# A minibinder against a family 19 glycoside hydrolase

The target is the catalytic domain of a glycoside hydrolase family 19 protein. The binding site centres on a helix bearing H98, R99, V102, L103 and M106, and on the following loop, which contains E109, L110, D111, L113 and E114.

Target sequence: MELQTFQRATGTSVKLAARWAAPVSLAMSEFGISTPERQAAFLAQIGHESDGFATAQEYASGAAYDTGAKAIALGNTPEADGDGQRYKGRGLIQITGHRNYVLCGMALELDLLEHPELLLEPINAARSAGWYWKNSGCNALADRGDFVGLTRVINGGTNGLADRQSRWKQAKAALGV

Starting binder, 73 residues: ESKVWDKMVKAMDAFFAFRSGKNPDLEDFEKRLKAIENLDGADFAGESESFRKIIRKLAKRLRKALDRLKKKQ

In silico complex, binder last:
């Protein structure tokens, strides 16, 4: 994807487009995000998850994921032991939790348990988003235009749907769909 | 996915089920871990060397976790 097309599709500054256009384009190619429909939906979802491509790490410490039902759902221990902080959301789609770090590491061939910070590197951050998207069946949802379904798969609910839809409209306009 | 991938997922899920208290069965965890530890070159046919290394590292981490849990009993 050309730099200017990426910038129009995502609404990013020149600096952010220069950082992300190549890594994201390579990830889209790797994971079959090949049509304008798939690309528009993908860019919208990762744009929301990354706060407009401004960050590849969640703003919170991850302490909310250390204990209780959230820890169990993420494969972290139910006790406060730092697993929530260690495996907090990273990458452009916010890979979160011990189990997802193991699965992502196997898929990308990275030792993410020992080196979770590798998901902050632009190439790895983009590849993790492409992997999660493909592994979750999102290409088929994008082909059907099921953007609410995409939001549920990626978010676990519909949090931020209005922002995701606004980003989707912008990405579709830039990609001619 | 591959047969190796599926076996690793099963071993990880057994570990997480034990650690969370959902399933206190260390025998199930050890059985699934042994299935990965017993993989040979034929089982990794078509897999990259990097994937093999990741699987072996994960198996070693799970073995250390199991041995520690056994010492607590």
């Amino acid at each position: 994807m050309e730099l200017q097309t990426f910038q129009r599709a995502t609404g990013t500054s020149v600096k952010l487009a220069a950082r992300w256009a190549a890594p994201v384009s390579l990830a889209m190619s790797e994971f079959g995000i090949s049509t304008p429909e798939r690309q528009a939906a993908f860019l919208a979802q990762i744009g929301h998850e990354s706060d407009g491509f401004a960050t590849a790490q969640e703003y919170a410490s991850g302490a909310a994921y250390d204990t209780g039902a959230k820890a169990i759902a993420l494969g972290n221990t139910p006790e406060a032991d730092g697993d929530g902080q260690r495996y907090k959301g990273r990458g452009l789609i916010q890979i979160t939790g011990h189990r997802n770090y193991v699965l992502c590491g196997m898929a990308l061939e990275l030792d993410l348990l020992e080196h979770p910070e590798l998901l902050l590197e632009p190439i790895n951050a983009a590849r993790s988003a492409g992997w999660y998207w493909k592994n979750s069946g999102c290409n088929a949802l994008a082909d059907r235009g099921d953007f609410v379904g995409l939001t549920r798969v990626i978010n676990g609910g519909t949090n931020g749907l209005a922002d995701r839809q606004s980003r989707w409209k912008q990405a579709k306009a830039a990609l001619g769909v | 996915e591959s047969k190796v991938w599926d076996k690793m997922v099963k071993a990880m899920d057994a570990f997480f089920a034990f650690r969370s208290g959902k399933n206190p069965d260390l025998e199930d965890f050890e059985k699934r871990l042994k299935a990965i530890e017993n993989l040979d070159g034929a089982d990794f046919a078509g897999e990259s060397e990097s994937f093999r290394k990741i699987i072996r590292k994960l198996a070693k981490r799970l073995r250390k976790a199991l041995d520690r849990l056994k010492k607590k009993q």

The binder initially lays helix 1 against the target's helix and its surroundings, while helix 3 covers M106 and the loop. Every structure and outcome here is computed, with nothing measured. Each candidate is built from, and compared with, the best design so far, the incumbent. Mutations always refer to the binder.

## Around M106 and along helix 3

Introduced into the starting binder, M8->Y is a major setback for predicted binding. M8, in helix 1, packs against the target's M106, whereas the tyrosine variant cannot be reliably placed on the target. A rigid, bulky ring may not fit where flexible methionine does.

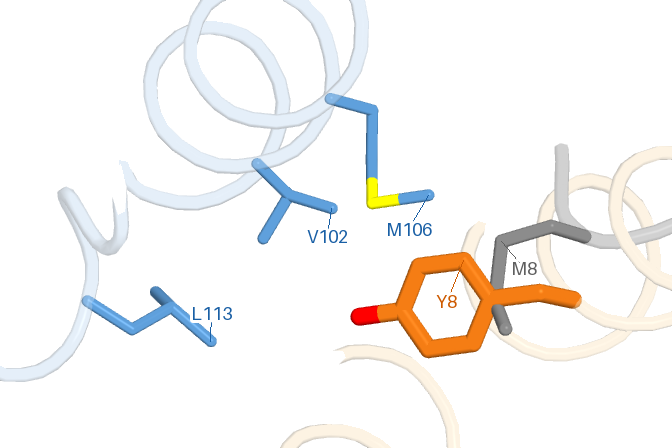
M8->Y beside the target's V102, M106 and L113, with the old side chain gray, the new one orange and target residues blue. Only one of the repeated predictions is pictured each time, with dashes for its possible hydrogen bonds; the text follows the consensus of the predictions, so the two can differ.

Relative to the incumbent, F51->Y makes a better predicted binder. In helix 3, phenylalanine only grazes the target's M106 and E109, while tyrosine settles against both. A ring with a polar tip plausibly suits this boundary between greasy and charged surface. The mutation is kept.

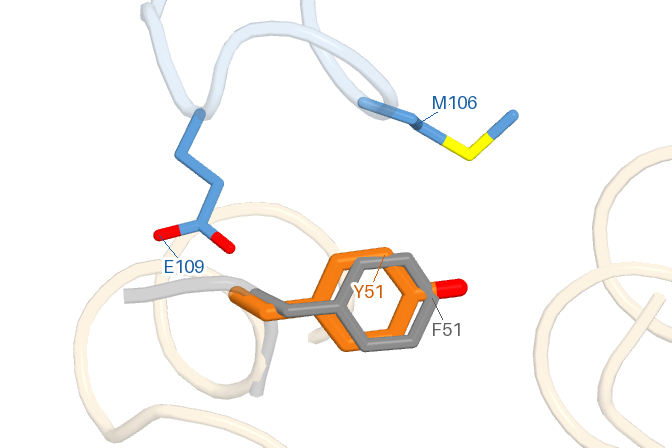
F51->Y with the target's M106 and E109.

A65->D yields a tighter binder in the model and is also carried forward. Neither residue at this helix 3 position touches the target consistently, so the contacts do not explain the gain.

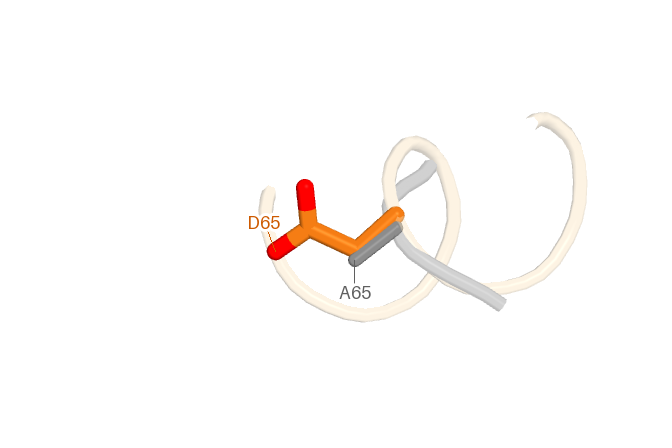
A65->D, with no target residue close enough to draw.

## The acidic loop

With R61->H, predicted affinity is compromised. R61, in helix 3, forms salt bridges with the target's D111 and E114 and packs on L113. The shorter, largely neutral histidine keeps only the L113 contact. Losing the charge pairs may be the cost in this setting, though helix 1 contacts also shift.

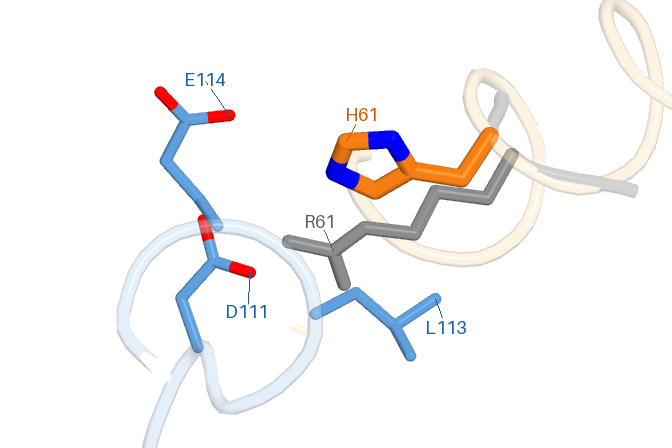
R61->H, with the old binder overlaid on the new pose, near the target's D111, L113 and E114.

Modelled binding with R61->W worsens too. Tryptophan lies against the target's L113 and reaches H98, but gives up the salt bridges. Extra aromatic surface apparently cannot replace polar contact with the acidic loop.

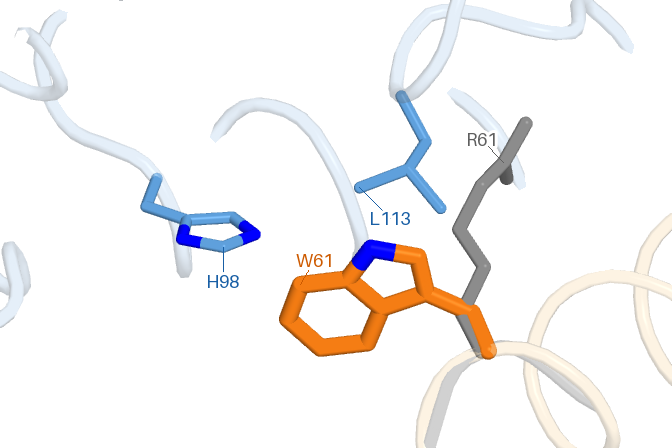
R61->W, with the old binder overlaid on the new pose, near the target's H98 and L113.

## Helix 1 and the R99 flank

Against the incumbent, V9->E/R19->L/I55->M loses heavily on predicted affinity. In helix 1, E9 forms a salt bridge with the target's R99, which valine only brushed, and L19 loses arginine's faint contact with D83 and H98. In helix 3, M55 packs on M106 as isoleucine did. No single mutation can be blamed, but a new salt bridge evidently does not guarantee a gain.

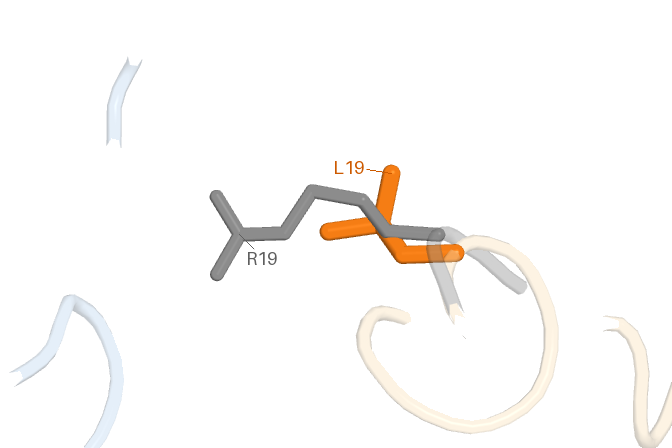
R19->L, with the old binder overlaid on the new pose and no target residue close enough to draw.

F16->V is a roughly neutral change for predicted binding and is not retained. The helix 1 phenylalanine rests on the target's H98 and R99, while valine merely skims I72, G75 and R99. The large ring seems dispensable.

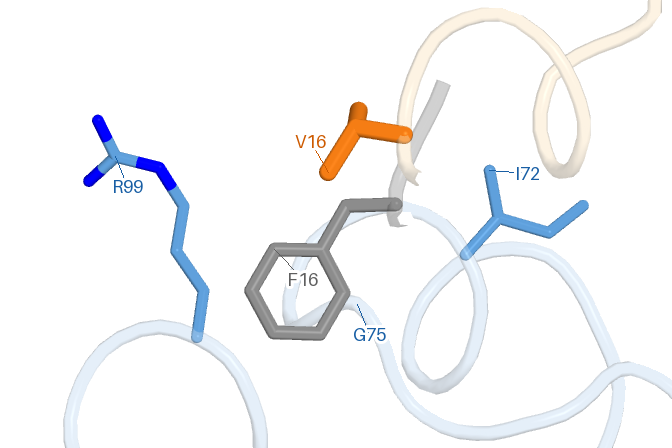
F16->V, with the old binder overlaid on the new pose, near the target's I72, G75 and R99.

F16->V/S48->T/R61->H makes a better predicted binder and becomes the incumbent. V16 packs on the target's R99, and T48, in the loop before helix 3, preserves serine's hydrogen bond to E109. In place of arginine's salt bridges, H61 now hydrogen-bonds to D111 and packs on L113 and E114.

Alone, F16->V tied and R61->H lost, and S48->T is never tested separately, so the credit belongs to the combination. Histidine may be adequate when positioned to engage the acidic residues.

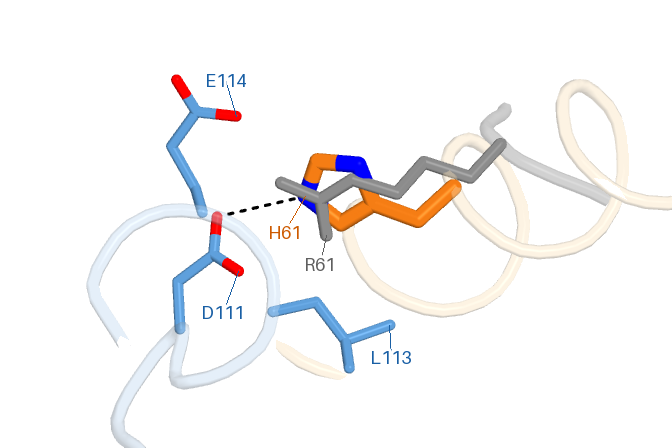
R61->H with the target's D111, L113 and E114.

## The D111 edge and the periphery

K57->E yields a looser binder in the prediction. The helix 3 lysine lies against the target's D111, and glutamate puts a negative charge beside that carboxylate. Repulsion is the likely explanation.

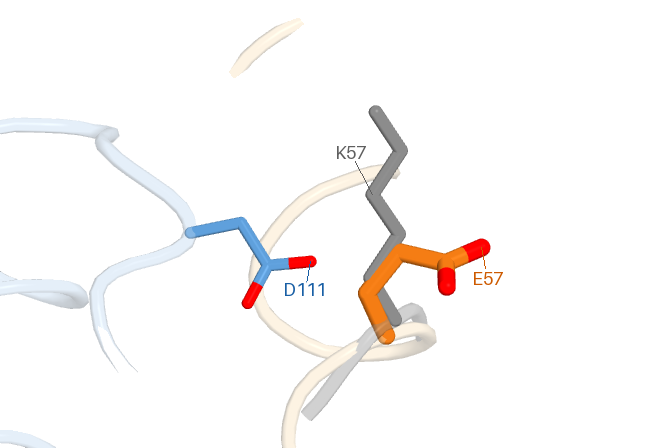
K57->E beside the target's D111.

F29->M gives a lower computed affinity. This helix 2 position has no lasting target contact with either side chain. The binder's F15 does lose its contact with the target's H98, so the effect may travel through the fold, but the cause is unclear.

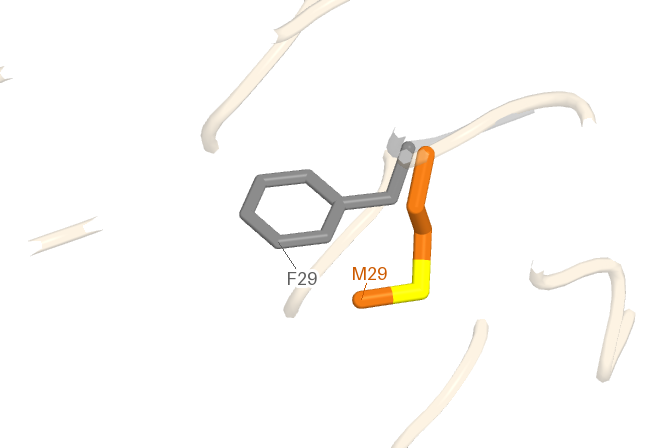
F29->M, with the old binder overlaid on the new pose and no target residue close enough to draw.

Predicted binding with A11->E/E49->P/I54->V worsens. Positions 11, in helix 1, and 49, at the start of helix 3, stay clear of the target before and after. I54 packs on the target's E109, L110 and D111, while valine trades D111 for M106. The binder's L58 also loses contact with L113. The individual contributions cannot be separated.

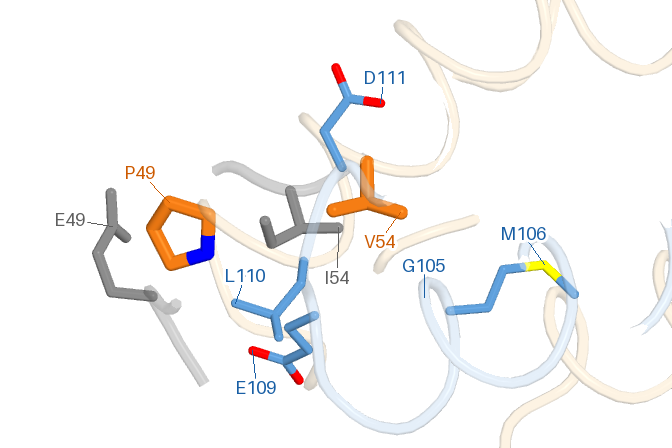
I54->V and E49->P, with the target's G105, M106, E109, L110 and D111.

The I54->N variant loses badly on modelled affinity. Asparagine hydrogen-bonds to the backbone of the target's G105 but abandons isoleucine's packing along E109, L110 and D111, and the binder's K57 leaves D111 as well. This spot appears to need nonpolar bulk more than a hydrogen bond.

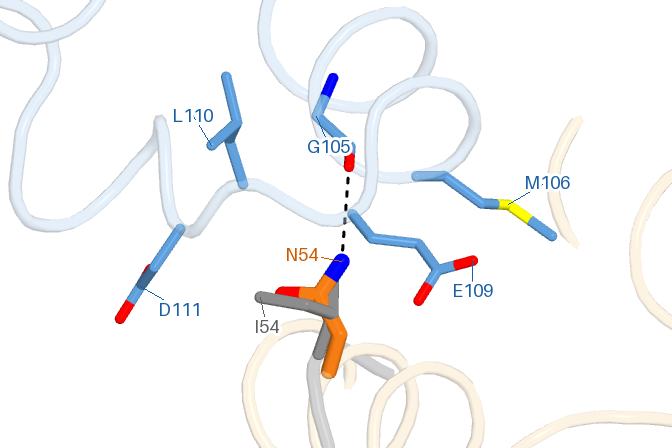
I54->N with the target's G105, M106, E109, L110 and D111.

## The hydrophobic face of the target helix

W5->I/M12->Q/R19->V, all in helix 1, is a severe setback for predicted binding. W5 spans the target's L103, M106 and W131, but isoleucine reaches only M106. Q12 keeps methionine's contacts with R99 and V102 and adds a hydrogen bond to H98, while V19 loses arginine's hydrogen bond to the A80 backbone. The binder's T48 also lets go of E109, and Y51 of M106, suggesting a wider disturbance that cannot be pinned on one mutation.

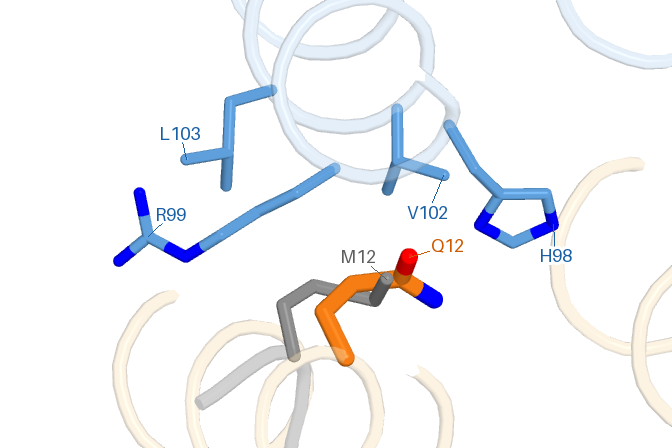
M12->Q with the target's H98, R99, V102 and L103.

W5->F gives a binder predicted to be about equivalent, so the incumbent stays. Phenylalanine gives up the target's W131 but still covers L103 and M106, and the binder's M8 and V9 pick up contact with L103. A smaller aromatic ring seems sufficient.

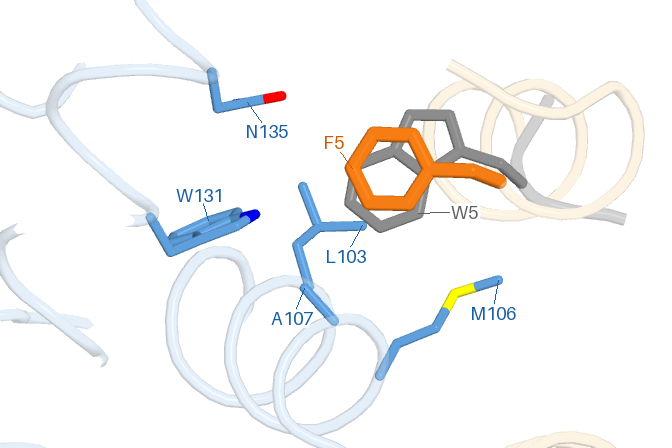
W5->F with the target's L103, M106, A107, W131 and N135.

M12->V yields a looser modelled binder. Both side chains pack on the target's R99 and V102, so the contacts alone do not explain it. Short, branched valine may fill the space less well or suit the helix less.

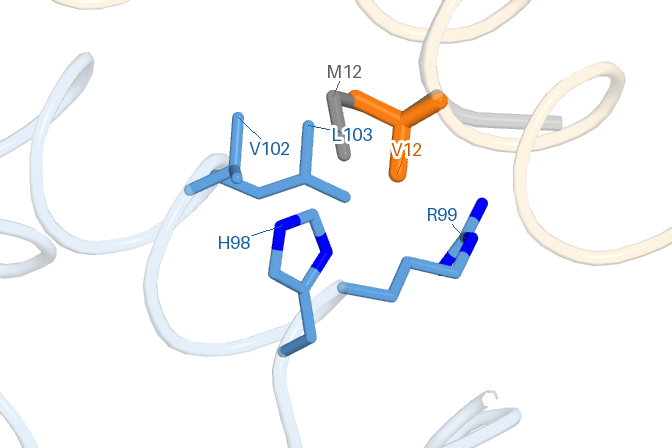
M12->V with the target's H98, R99, V102 and L103.

With Y51->K, predicted affinity is severely compromised. Lysine still touches the target's M106 and E109 but forms no salt bridge with the latter. Meanwhile the binder's S50 loses its hydrogen bond to E109, I54 leaves D111 and I55 leaves M106. The ring probably helps seat this whole stretch of helix 3.

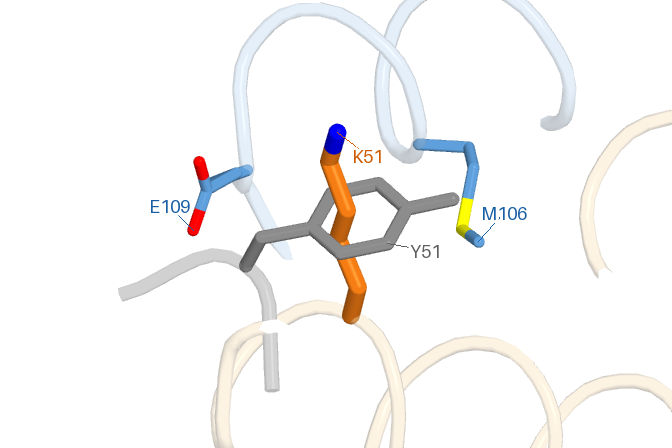
Y51->K with the target's M106 and E109.

Computed binding with D13->P/F15->Y/L58->K worsens sharply, and no trustworthy pose emerges. In the incumbent, D13 pairs with the target's R99, F15 rests on H98, and L58 packs on M106 and L113. Proline could disrupt helix 1 and lysine would bring charge into helix 3's hydrophobic contact, but neither is tested alone.

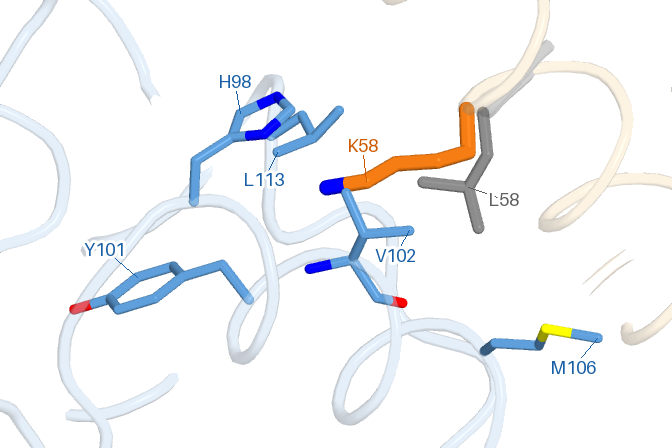
L58->K, with the variant overlaid on the earlier pose, near the target's H98, Y101, V102, M106 and L113.

R19->Q/Y51->F/I54->V roughly ties on predicted affinity and is not adopted. Q19 exchanges arginine's hydrogen bond to the target's A80 backbone for one to the N76 backbone, and touches I72. F51 retains contact with M106 and E109, while V54 keeps E109 and L110 but loses D111. These conservative changes are tolerated together, though gains and losses could be cancelling.

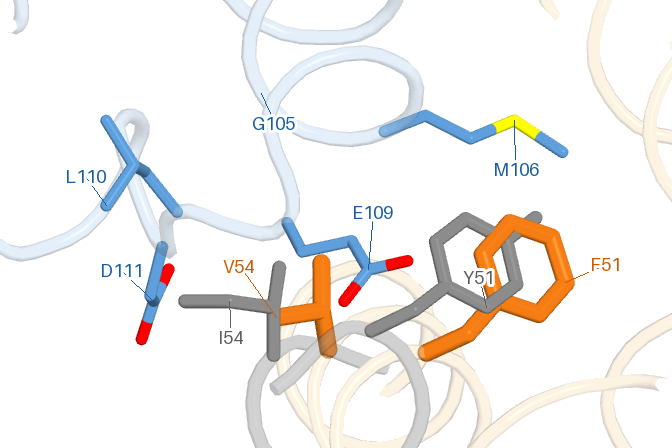
I54->V and Y51->F, with the target's G105, M106, E109, L110 and D111.

## What the target asks of a binder

The best design carries F16->V/S48->T/F51->Y/R61->H/A65->D. It is predicted to bind far better than the starting binder, with a confidently modelled interface.

Final sequence: ESKVWDKMVKAMDAFVAFRSGKNPDLEDFEKRLKAIENLDGADFAGETESYRKIIRKLAKHLRKDLDRLKKKQ

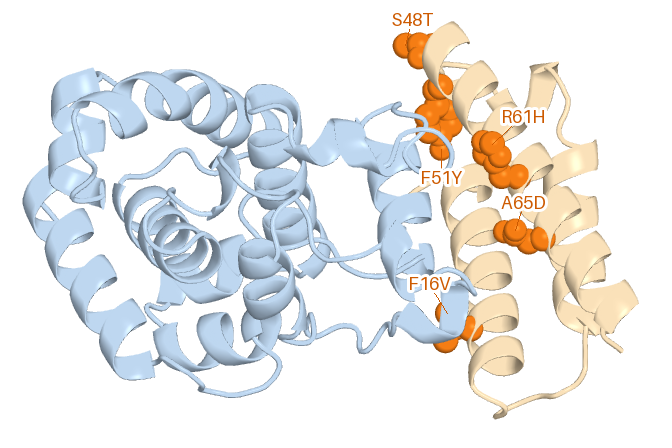
The final complex, with the target pale blue, the binder pale orange and side chains that differ from the start as orange spheres.

The predictions favor a hydrophobic centre over the target's V102, L103, M106, L110 and L113. On the binder, that means an aromatic residue at 5, methionines at 8 and 12, a ring at 51, preferably tyrosine, and aliphatic side chains at 54, 55 and 58. Support for 55 and 58 comes mainly from their contacts, since neither is changed alone.

Around that centre, the favored design is polar. The binder's T48 and S50 hydrogen-bond to the target's E109, K57 and H61 meet D111, and D13 pairs with R99. Position 61 seems to need a side chain that engages the acidic loop, with histidine favored only alongside V16 and T48. Position 16 can be small, and aspartate at 65 helps for reasons the contacts do not reveal.

The predictions argue against tyrosine at 8, valine at 12, lysine at 51, asparagine at 54, tryptophan at 61 and a negative charge facing the target's D111. They also caution against trading established packing for a new polar contact, or assuming that a residue away from the interface, such as the binder's F29, is free to change.